Supplementary note: sequential edits to a three-helix minibinder against the purine synthesis protein PurS

The target was PurS from Microbacteriaceae, a small subunit of the enzyme phosphoribosylformylglycinamidine synthase, which works in purine biosynthesis; the chain used may be a single domain of it. Target sequence: MPTIVVQVMPKEELLDPQGKAVAGALARLGKSHFGDVRVGKRFEITTDREVSAELMEEVTGIADELLANGVIEDVISISVQGVELTDLEDDDESSIPLDTNEIPLTLPEGD

The site combined three kinds of surface. A helix running from A53 to D64 offered acidic E54, E57 and D64 beside smaller residues such as T60. A strand from V75 to V80 was mostly greasy. Around them lay loops: E50 to S52, G82 to D90, and a long tail from S95 to G110 that carried I103, L105 and L107. The site was thus both oily and negatively charged.

The binder was a minibinder of 86 residues folded as three helices. Starting sequence: SEKKEEKKLRILLKSLYQDILFFLSQIKDDDDEESEKIKEYYFNQAEDAKKRIINRLKDKDFRRARTVLVFIKVLLKQLEKKVKNQ

This is the structural model for those sequences.
């Protein structure tokens, strides 16, 4: 049974009282070399369905409607447990030719 | 920026889709019509996902595009396993 993971964080511009409380506790313990702390939610959703594009889109709707309060929170990621998207070009967009703006959208069809 | 994020996701899609095509070509054809059904299934799933991703990129909905890219990665892992086990 696959597990879909949804992570939700408070919006960056808003106060995070739980994170501030943790950061304050670290400072009182003499650990002031740690700065801001932010606290979010992780949802692990099991399903008896095979993962599909449709299922992933359905979970995106669930996250927006039920898992995050869109006024104060953002959905940061939606993924499948054990599956990682690997970045191919991590920080240097200048290393990619300027005009790679299209993917070949056709597969030669088998006859 | 939006332009950089879109370009990054298009490159990722291209890479993953090319890998899918590669592993589809590695499924042994001389085994029968069941191999053809497996290839058709995975190709159709990859095509549907690619279309969804492209549409989301056109709409600047990068989060939804990335979410469907997760599914493409799932397909790739399934294909890798099938090729490894044949």
């Amino acid at each position: 049974m696959p597990t879909i993971v949804v992570q939700v964080m408070p919006k960056e511009e808003l106060l995070d009282p739980q994170g501030k409380a943790v950061a304050g506790a670290l400072a009182r313990l003499g650990k002031s070399h740690f700065g801001d702390v932010r606290v979010g939610k992780r949802f692990e959703i099991t399903t008896d369905r095979e993962v599909s594009a449709e299922l992933m889109e359905e979970v995106t709707g669930i996250a927006d409607e039920l898992l995050a309060n869109g006024v104060i929170e953002d959905v940061i990621s939606i993924s499948v447990q054990g599956v990682e998207l690997t970045d191919l070009e991590d920080d240097d967009e200048s290393s990619i030719p300027l005009d790679t703006n299209e993917i070949p959208l056709t597969l030669p069809e088998g006859d | 920026s939006e332009k950089k994020e879109e370009k990054k996701l298009r490159i990722l899609l291209k890479s993953l889709y090319q890998d899918i095509l590669f592993f589809l070509s590695q499924i042994k054809d001389d085994d029968d019509e069941e191999s053809e059904k497996i290839k058709e299934y995975y190709f159709n799933q990859a095509e549907d996902a690619k279309k969804r991703i492209i549409n989301r990129l056109k709409d600047k909905d990068f989060r939804r595009a990335r979410t469907v890219l997760v599914f493409i990665k799932v397909l790739l892992k399934q294909l890798e396993k099938k090729v490894k086990n044949q």

In the starting model, helix 3 supplied most of the contacts, with V70, F71 and V74 against the target's strand and loops and R63 and R64 facing its acids. Helices 1 and 2 reached the loops and tail. All the structures and binding effects described here were computed with a structure prediction model, and none was measured in a laboratory. Each mutant was compared with the current lead, and replaced it only if it was predicted to bind better.

The first mutant carried Y41R, on helix 2, and its predicted affinity was essentially unchanged, so the starting design remained the current lead. Y41 had made only slight contact with the target's E50, and R41 made no lasting contact at all. R52 of the binder also lost its packing against A53. The original contact was probably too weak for its loss to matter much.

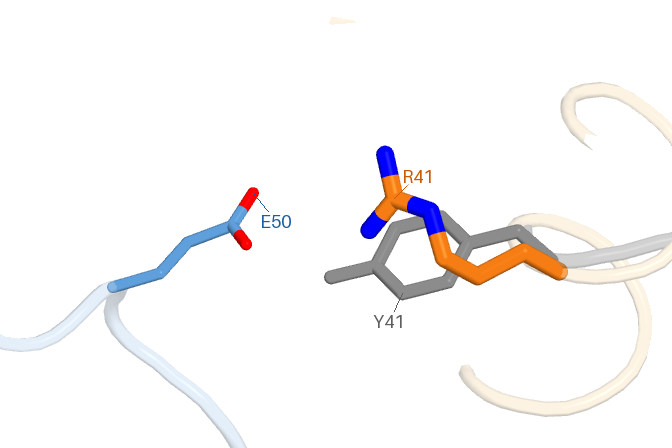
Close-up of Y41R near target residue E50, with the old side chain in gray, the new one in orange and the target in blue. Only one of the repeated predictions is pictured each time, with dashes for its possible hydrogen bonds; the text counts only contacts that most of the models share.

The next mutant paired K8R on helix 1 with K50R on helix 2. Predicted affinity held level, and neither edit was carried forward. K8 had lightly touched the target's E89, while R8 lightly touched L88 and D90. K50 had packed on L105, but R50 made only a slight contact with I103. Both edits kept the positive charge, which may be why so little changed.

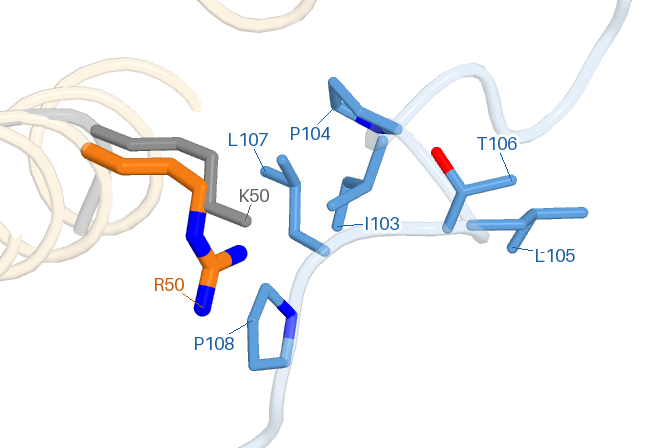
Close-up of K50R beside target residues I103, P104, L105, T106, L107 and P108.

F23Y, on helix 1, came next. Predicted affinity rose, and this mutant became the current lead. Neither F23 nor Y23 had a lasting contact with the target, although the binder settled in a somewhat different pose. The contacts do not explain the gain.

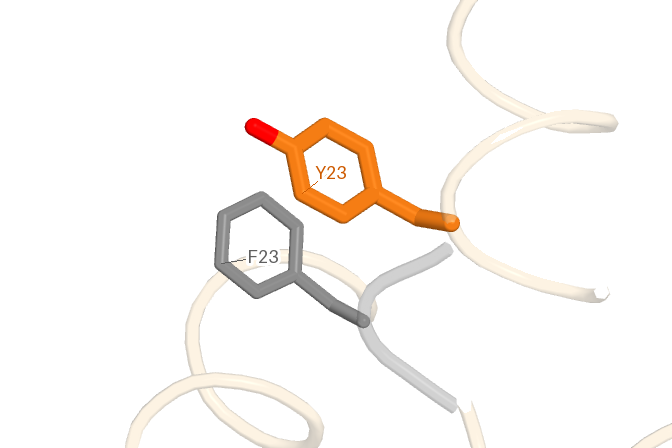
Close-up of F23Y, with no target residue close enough to be drawn.

The mutant with Q45M, on helix 2, showed no real change in predicted affinity, and the current lead stayed in place. Q45 had not been in steady contact with the target, and M45 was not either. The pose moved, but nothing at the interface pointed to a clear benefit or cost.

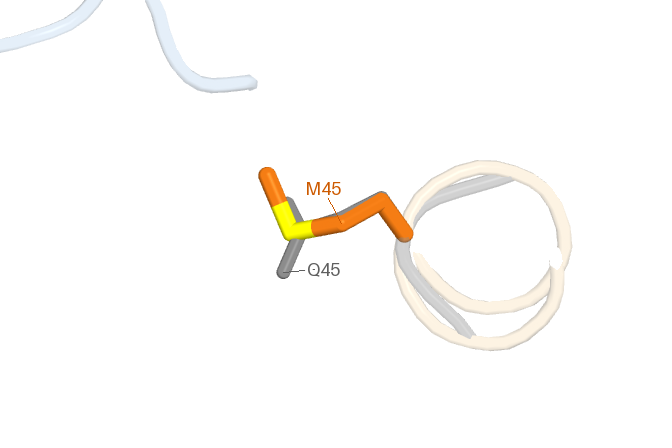
Close-up of Q45M, with no target residue close enough to be drawn.

Two neighbors on helix 1 were then edited together, K7R and K8Y. Predicted affinity fell, and the current lead was retained. K7 had packed on the target's E93 and formed a salt bridge with it, and K8 had brushed L88. Neither new side chain could be placed with confidence. The loss of positive charge at position 8, close to several acids, may have contributed, but this mutant cannot separate the two edits.

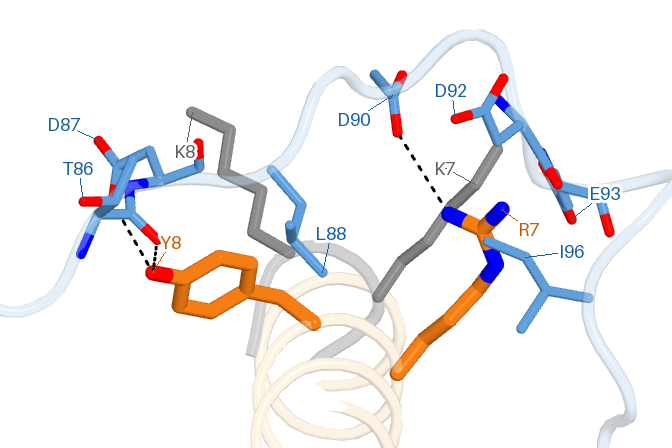
Close-up of K7R and K8Y near target residues T86, D87, L88, D90, D92, E93 and I96.

V70T altered the middle of helix 3. It lowered predicted affinity, so V70 was kept. V70 had packed on M56, S79, V80 and L85 of the target, whereas T70 reached only S79 and V80. K14 gained packing on I103 as the pose moved. A likely reason for the fall is that threonine, being more polar, suited the greasy M56 and L85 less well.

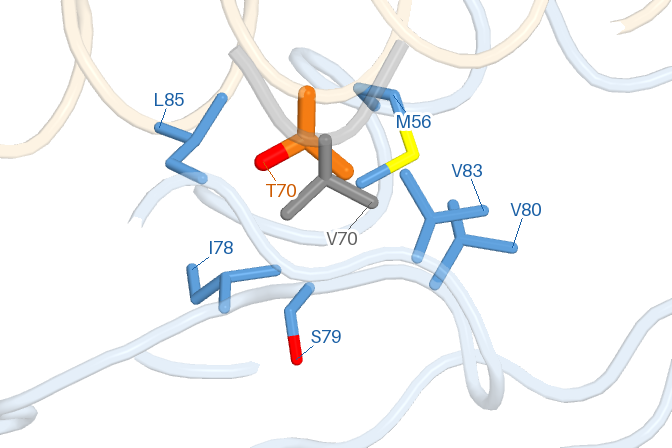
Close-up of V70T near target residues M56, I78, S79, V80, V83 and L85.

With E40K, on helix 2, predicted affinity stayed about where it was, and the edit was not adopted. E40 had made a marginal contact with L107 of the target, and K40 made none that lasted. The pose shifted as well. There was little contact here to gain or lose.

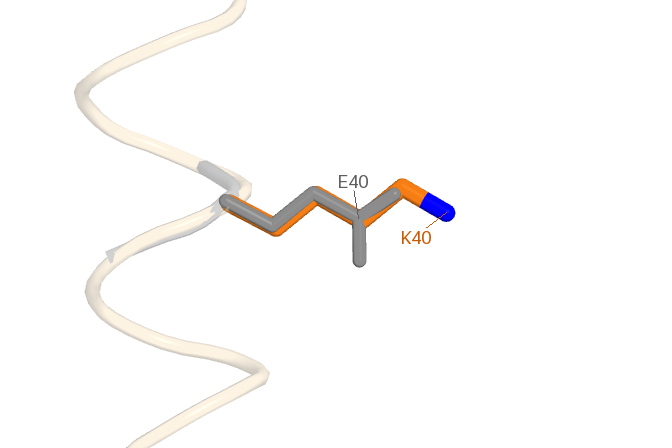
Close-up of E40K, with no target residue close enough to be drawn.

K7Y returned to helix 1, this time with K8 left alone. Predicted affinity was much the same, and the current lead did not change. K7 gave up its salt bridge with E93, while Y7 packed on the target's I96 and L98. In the shifted pose K8 also formed a salt bridge with D90, and K14 packed on I103. The new greasy contacts may have offset the lost charge pairing.

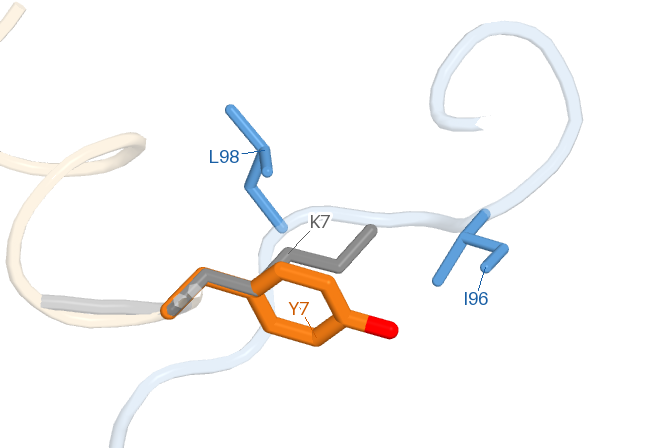
Close-up of K7Y near target residues I96 and L98.

K8E reversed the charge at position 8. Predicted affinity dropped, and K8 was kept. The lysine had only grazed L88, and the glutamate found no steady partner. The target's E89, D90 and E93 lie close by, so a negative side chain was probably repelled there.

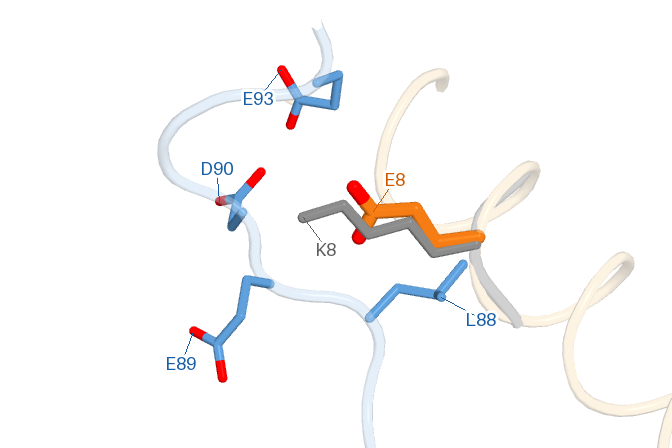
Close-up of K8E near target residues L88, E89, D90 and E93.

The following mutant joined D31K, in the loop between helices 1 and 2, to R64M on helix 3. The two left predicted affinity roughly level, and neither was carried forward. Position 31 had no lasting target contact before or after. R64 had packed on T60 and paired with D64, while M64 packed on T60 and E57. R52 also came to pack on E57. Added packing may have made up for the lost salt bridge, though the edits were not tested apart.

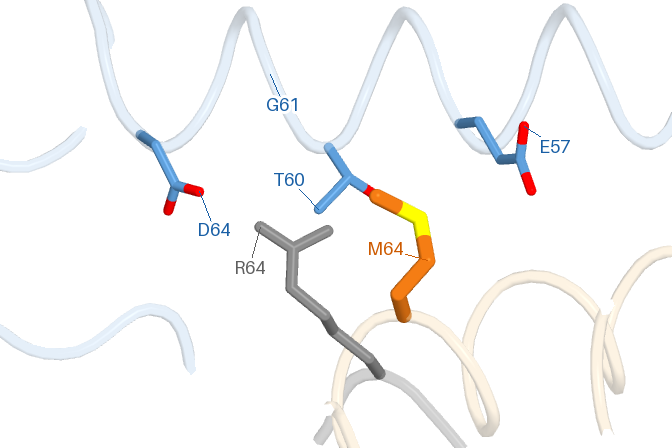
Close-up of R64M near target residues E57, T60, G61 and D64.

R63A, also on helix 3, reduced predicted affinity, and the current lead stood. R63 had formed a salt bridge with the target's D64, and A63 could not be placed with confidence. Alanine has neither the charge to pair with D64 nor the size to cover much surface, which probably accounts for the loss.

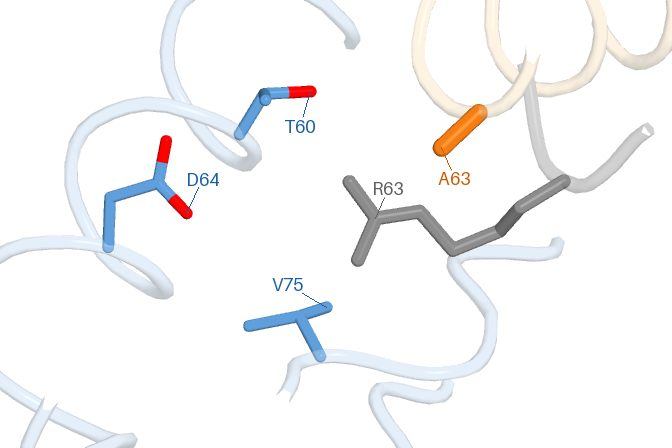
Close-up of R63A near target residues T60, D64 and V75.

D31N took the loop position on its own. Predicted affinity barely moved, and D31 was retained. Neither side chain made a steady contact with the target, although the pose shifted. Removing this negative charge had no clear effect.

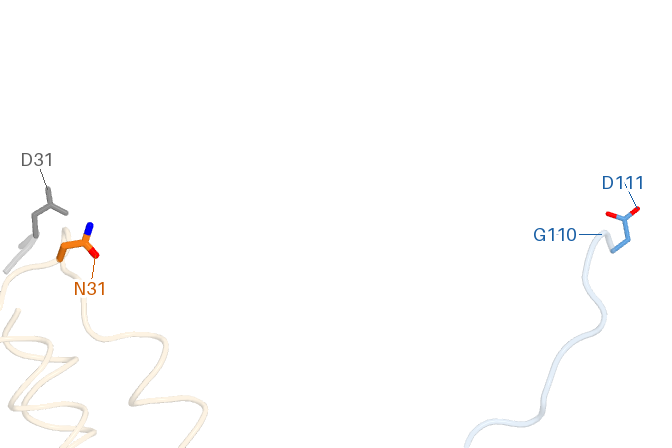
Close-up of D31N near target residues G110 and D111.

R56Y edited helix 2 where it faces the target's helix. Predicted affinity improved, and the mutant became the current lead. R56 had held E57 through a salt bridge; Y56 instead hydrogen-bonded to E57 and packed on it. In the new pose R10 packed on L105 and R52 on E54, while D48 came near E54, a pairing of like charges, and V68 lost its packing on E57. Tyrosine's mix of polar and aromatic character may suit this spot.

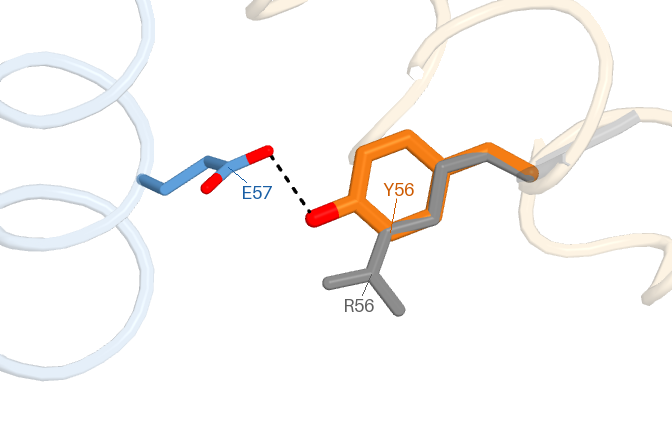
Close-up of R56Y beside target residue E57.

F71L, on helix 3, cut predicted affinity sharply, and F71 was kept. The phenylalanine had packed on V51, S52 and A53 of the target. The leucine could not be placed with confidence. A smaller side chain without an aromatic ring probably covered this patch poorly.

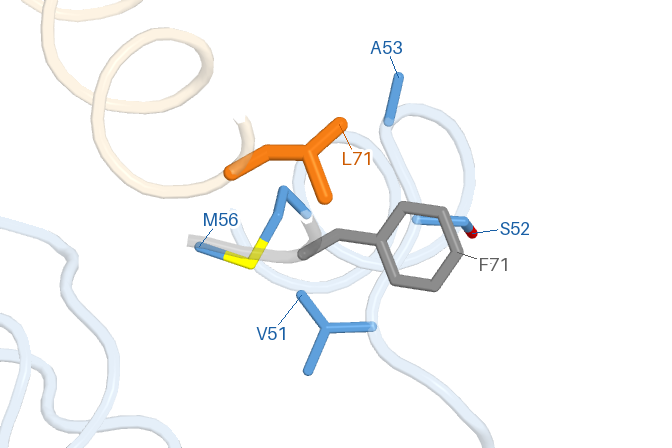
Close-up of F71L near target residues V51, S52, A53 and M56.

The mutant with Y17F, on helix 1, had higher predicted affinity and replaced the current lead. Y17 had only skimmed L107 of the target, whereas F17 packed on I103. F43 gained packing on L107, and R10 lost its contact with L105. Phenylalanine, without tyrosine's polar hydroxyl, was probably more at ease against this greasy part of the tail.

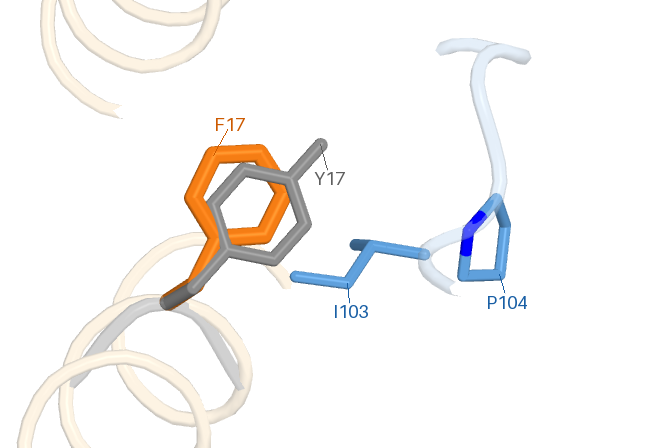
Close-up of Y17F near target residues I103 and P104.

L16Y, one position earlier on helix 1, also brought a rise in predicted affinity, and it was carried forward. L16 had made slight contact with L85 of the target. Y16 hydrogen-bonded to T86, through both that residue's side chain and its backbone. L12 moved its packing from L85 to T86 and L88, K73 gained a hydrogen bond to the backbone of E84, and R63 lost its packing on V75. The polar partners that tyrosine found at T86 are a plausible source of the gain.

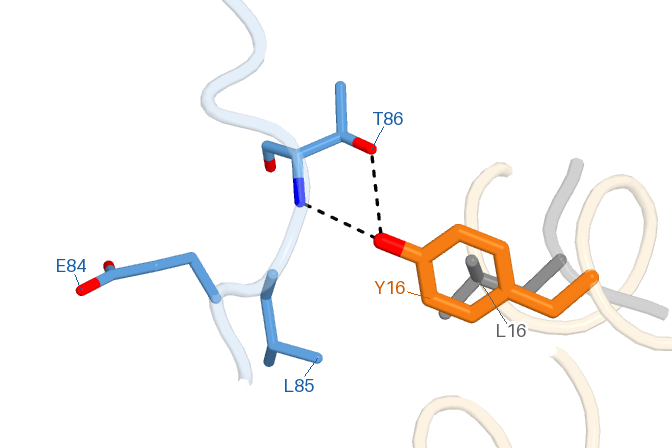
Close-up of L16Y near target residues E84, L85 and T86.

R63F and V70N were then made together on helix 3. Predicted affinity went up again, and both edits entered the current lead. R63 had paired with D64, while F63 packed on the target's V75, I76, S77 and I78. V70 had packed on M56, S79, V80 and L85; N70 kept only S79 but hydrogen-bonded to the backbone of V80 and V83. Elsewhere, Y41 gained a hydrogen bond to E50, L12 returned to L85 and left T86, K73 packed on E84, and V74 lost V51. The aromatic ring on the greasy strand may have helped, but neither edit can be credited alone.

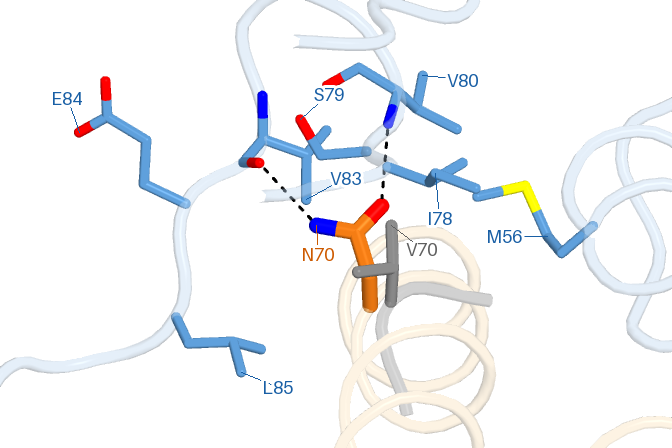
Close-up of V70N near target residues M56, I78, S79, V80, V83, E84 and L85.

This last mutant was the best of the series, with predicted affinity far above that of the starting design. It carried L16Y, Y17F, F23Y, R56Y, R63F and V70N. Final sequence: SEKKEEKKLRILLKSYFQDILFYLSQIKDDDDEESEKIKEYYFNQAEDAKKRIINYLKDKDFFRARTVLNFIKVLLKQLEKKVKNQ

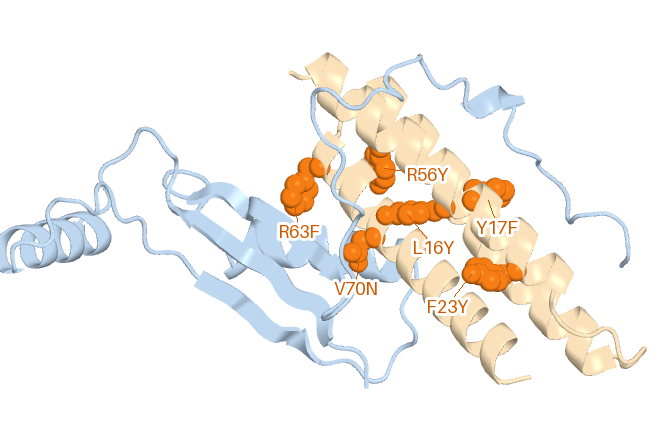
The whole final complex, with the target in pale blue, the binder in pale orange and the side chains that differ from the start as orange spheres.

Taken together, the predictions favored a binder that covers the target's greasy surfaces with large side chains and meets its acids with positive or hydrogen-bonding ones. On helix 3, F71 mattered most clearly: it covered V51 to A53, and trimming it to leucine was costly. Position 63 needed more than alanine. Arginine served there, and phenylalanine against the strand was part of a better mutant. At position 70, threonine was a poor substitute for valine, while asparagine, with its hydrogen bonds to the target's backbone, appeared in a better design, though only alongside R63F.

On helix 2, tyrosine at position 56 was preferred to arginine beside E57. On helix 1, the predictions favored tyrosine at 16, facing T86, and phenylalanine at 17, against I103. Position 8 was best left positive: glutamate was unfavorable among the target's acids, and tyrosine there belonged to a weaker pair. Position 7 accepted tyrosine without clear gain or loss. Edits at 31, 40 and 45, where target contact was slight or absent, changed little, yet F23Y helped without any contact to explain it. The main things to avoid were shrinking the side chains that cover the greasy patches and placing negative charge beside the target's acidic loop.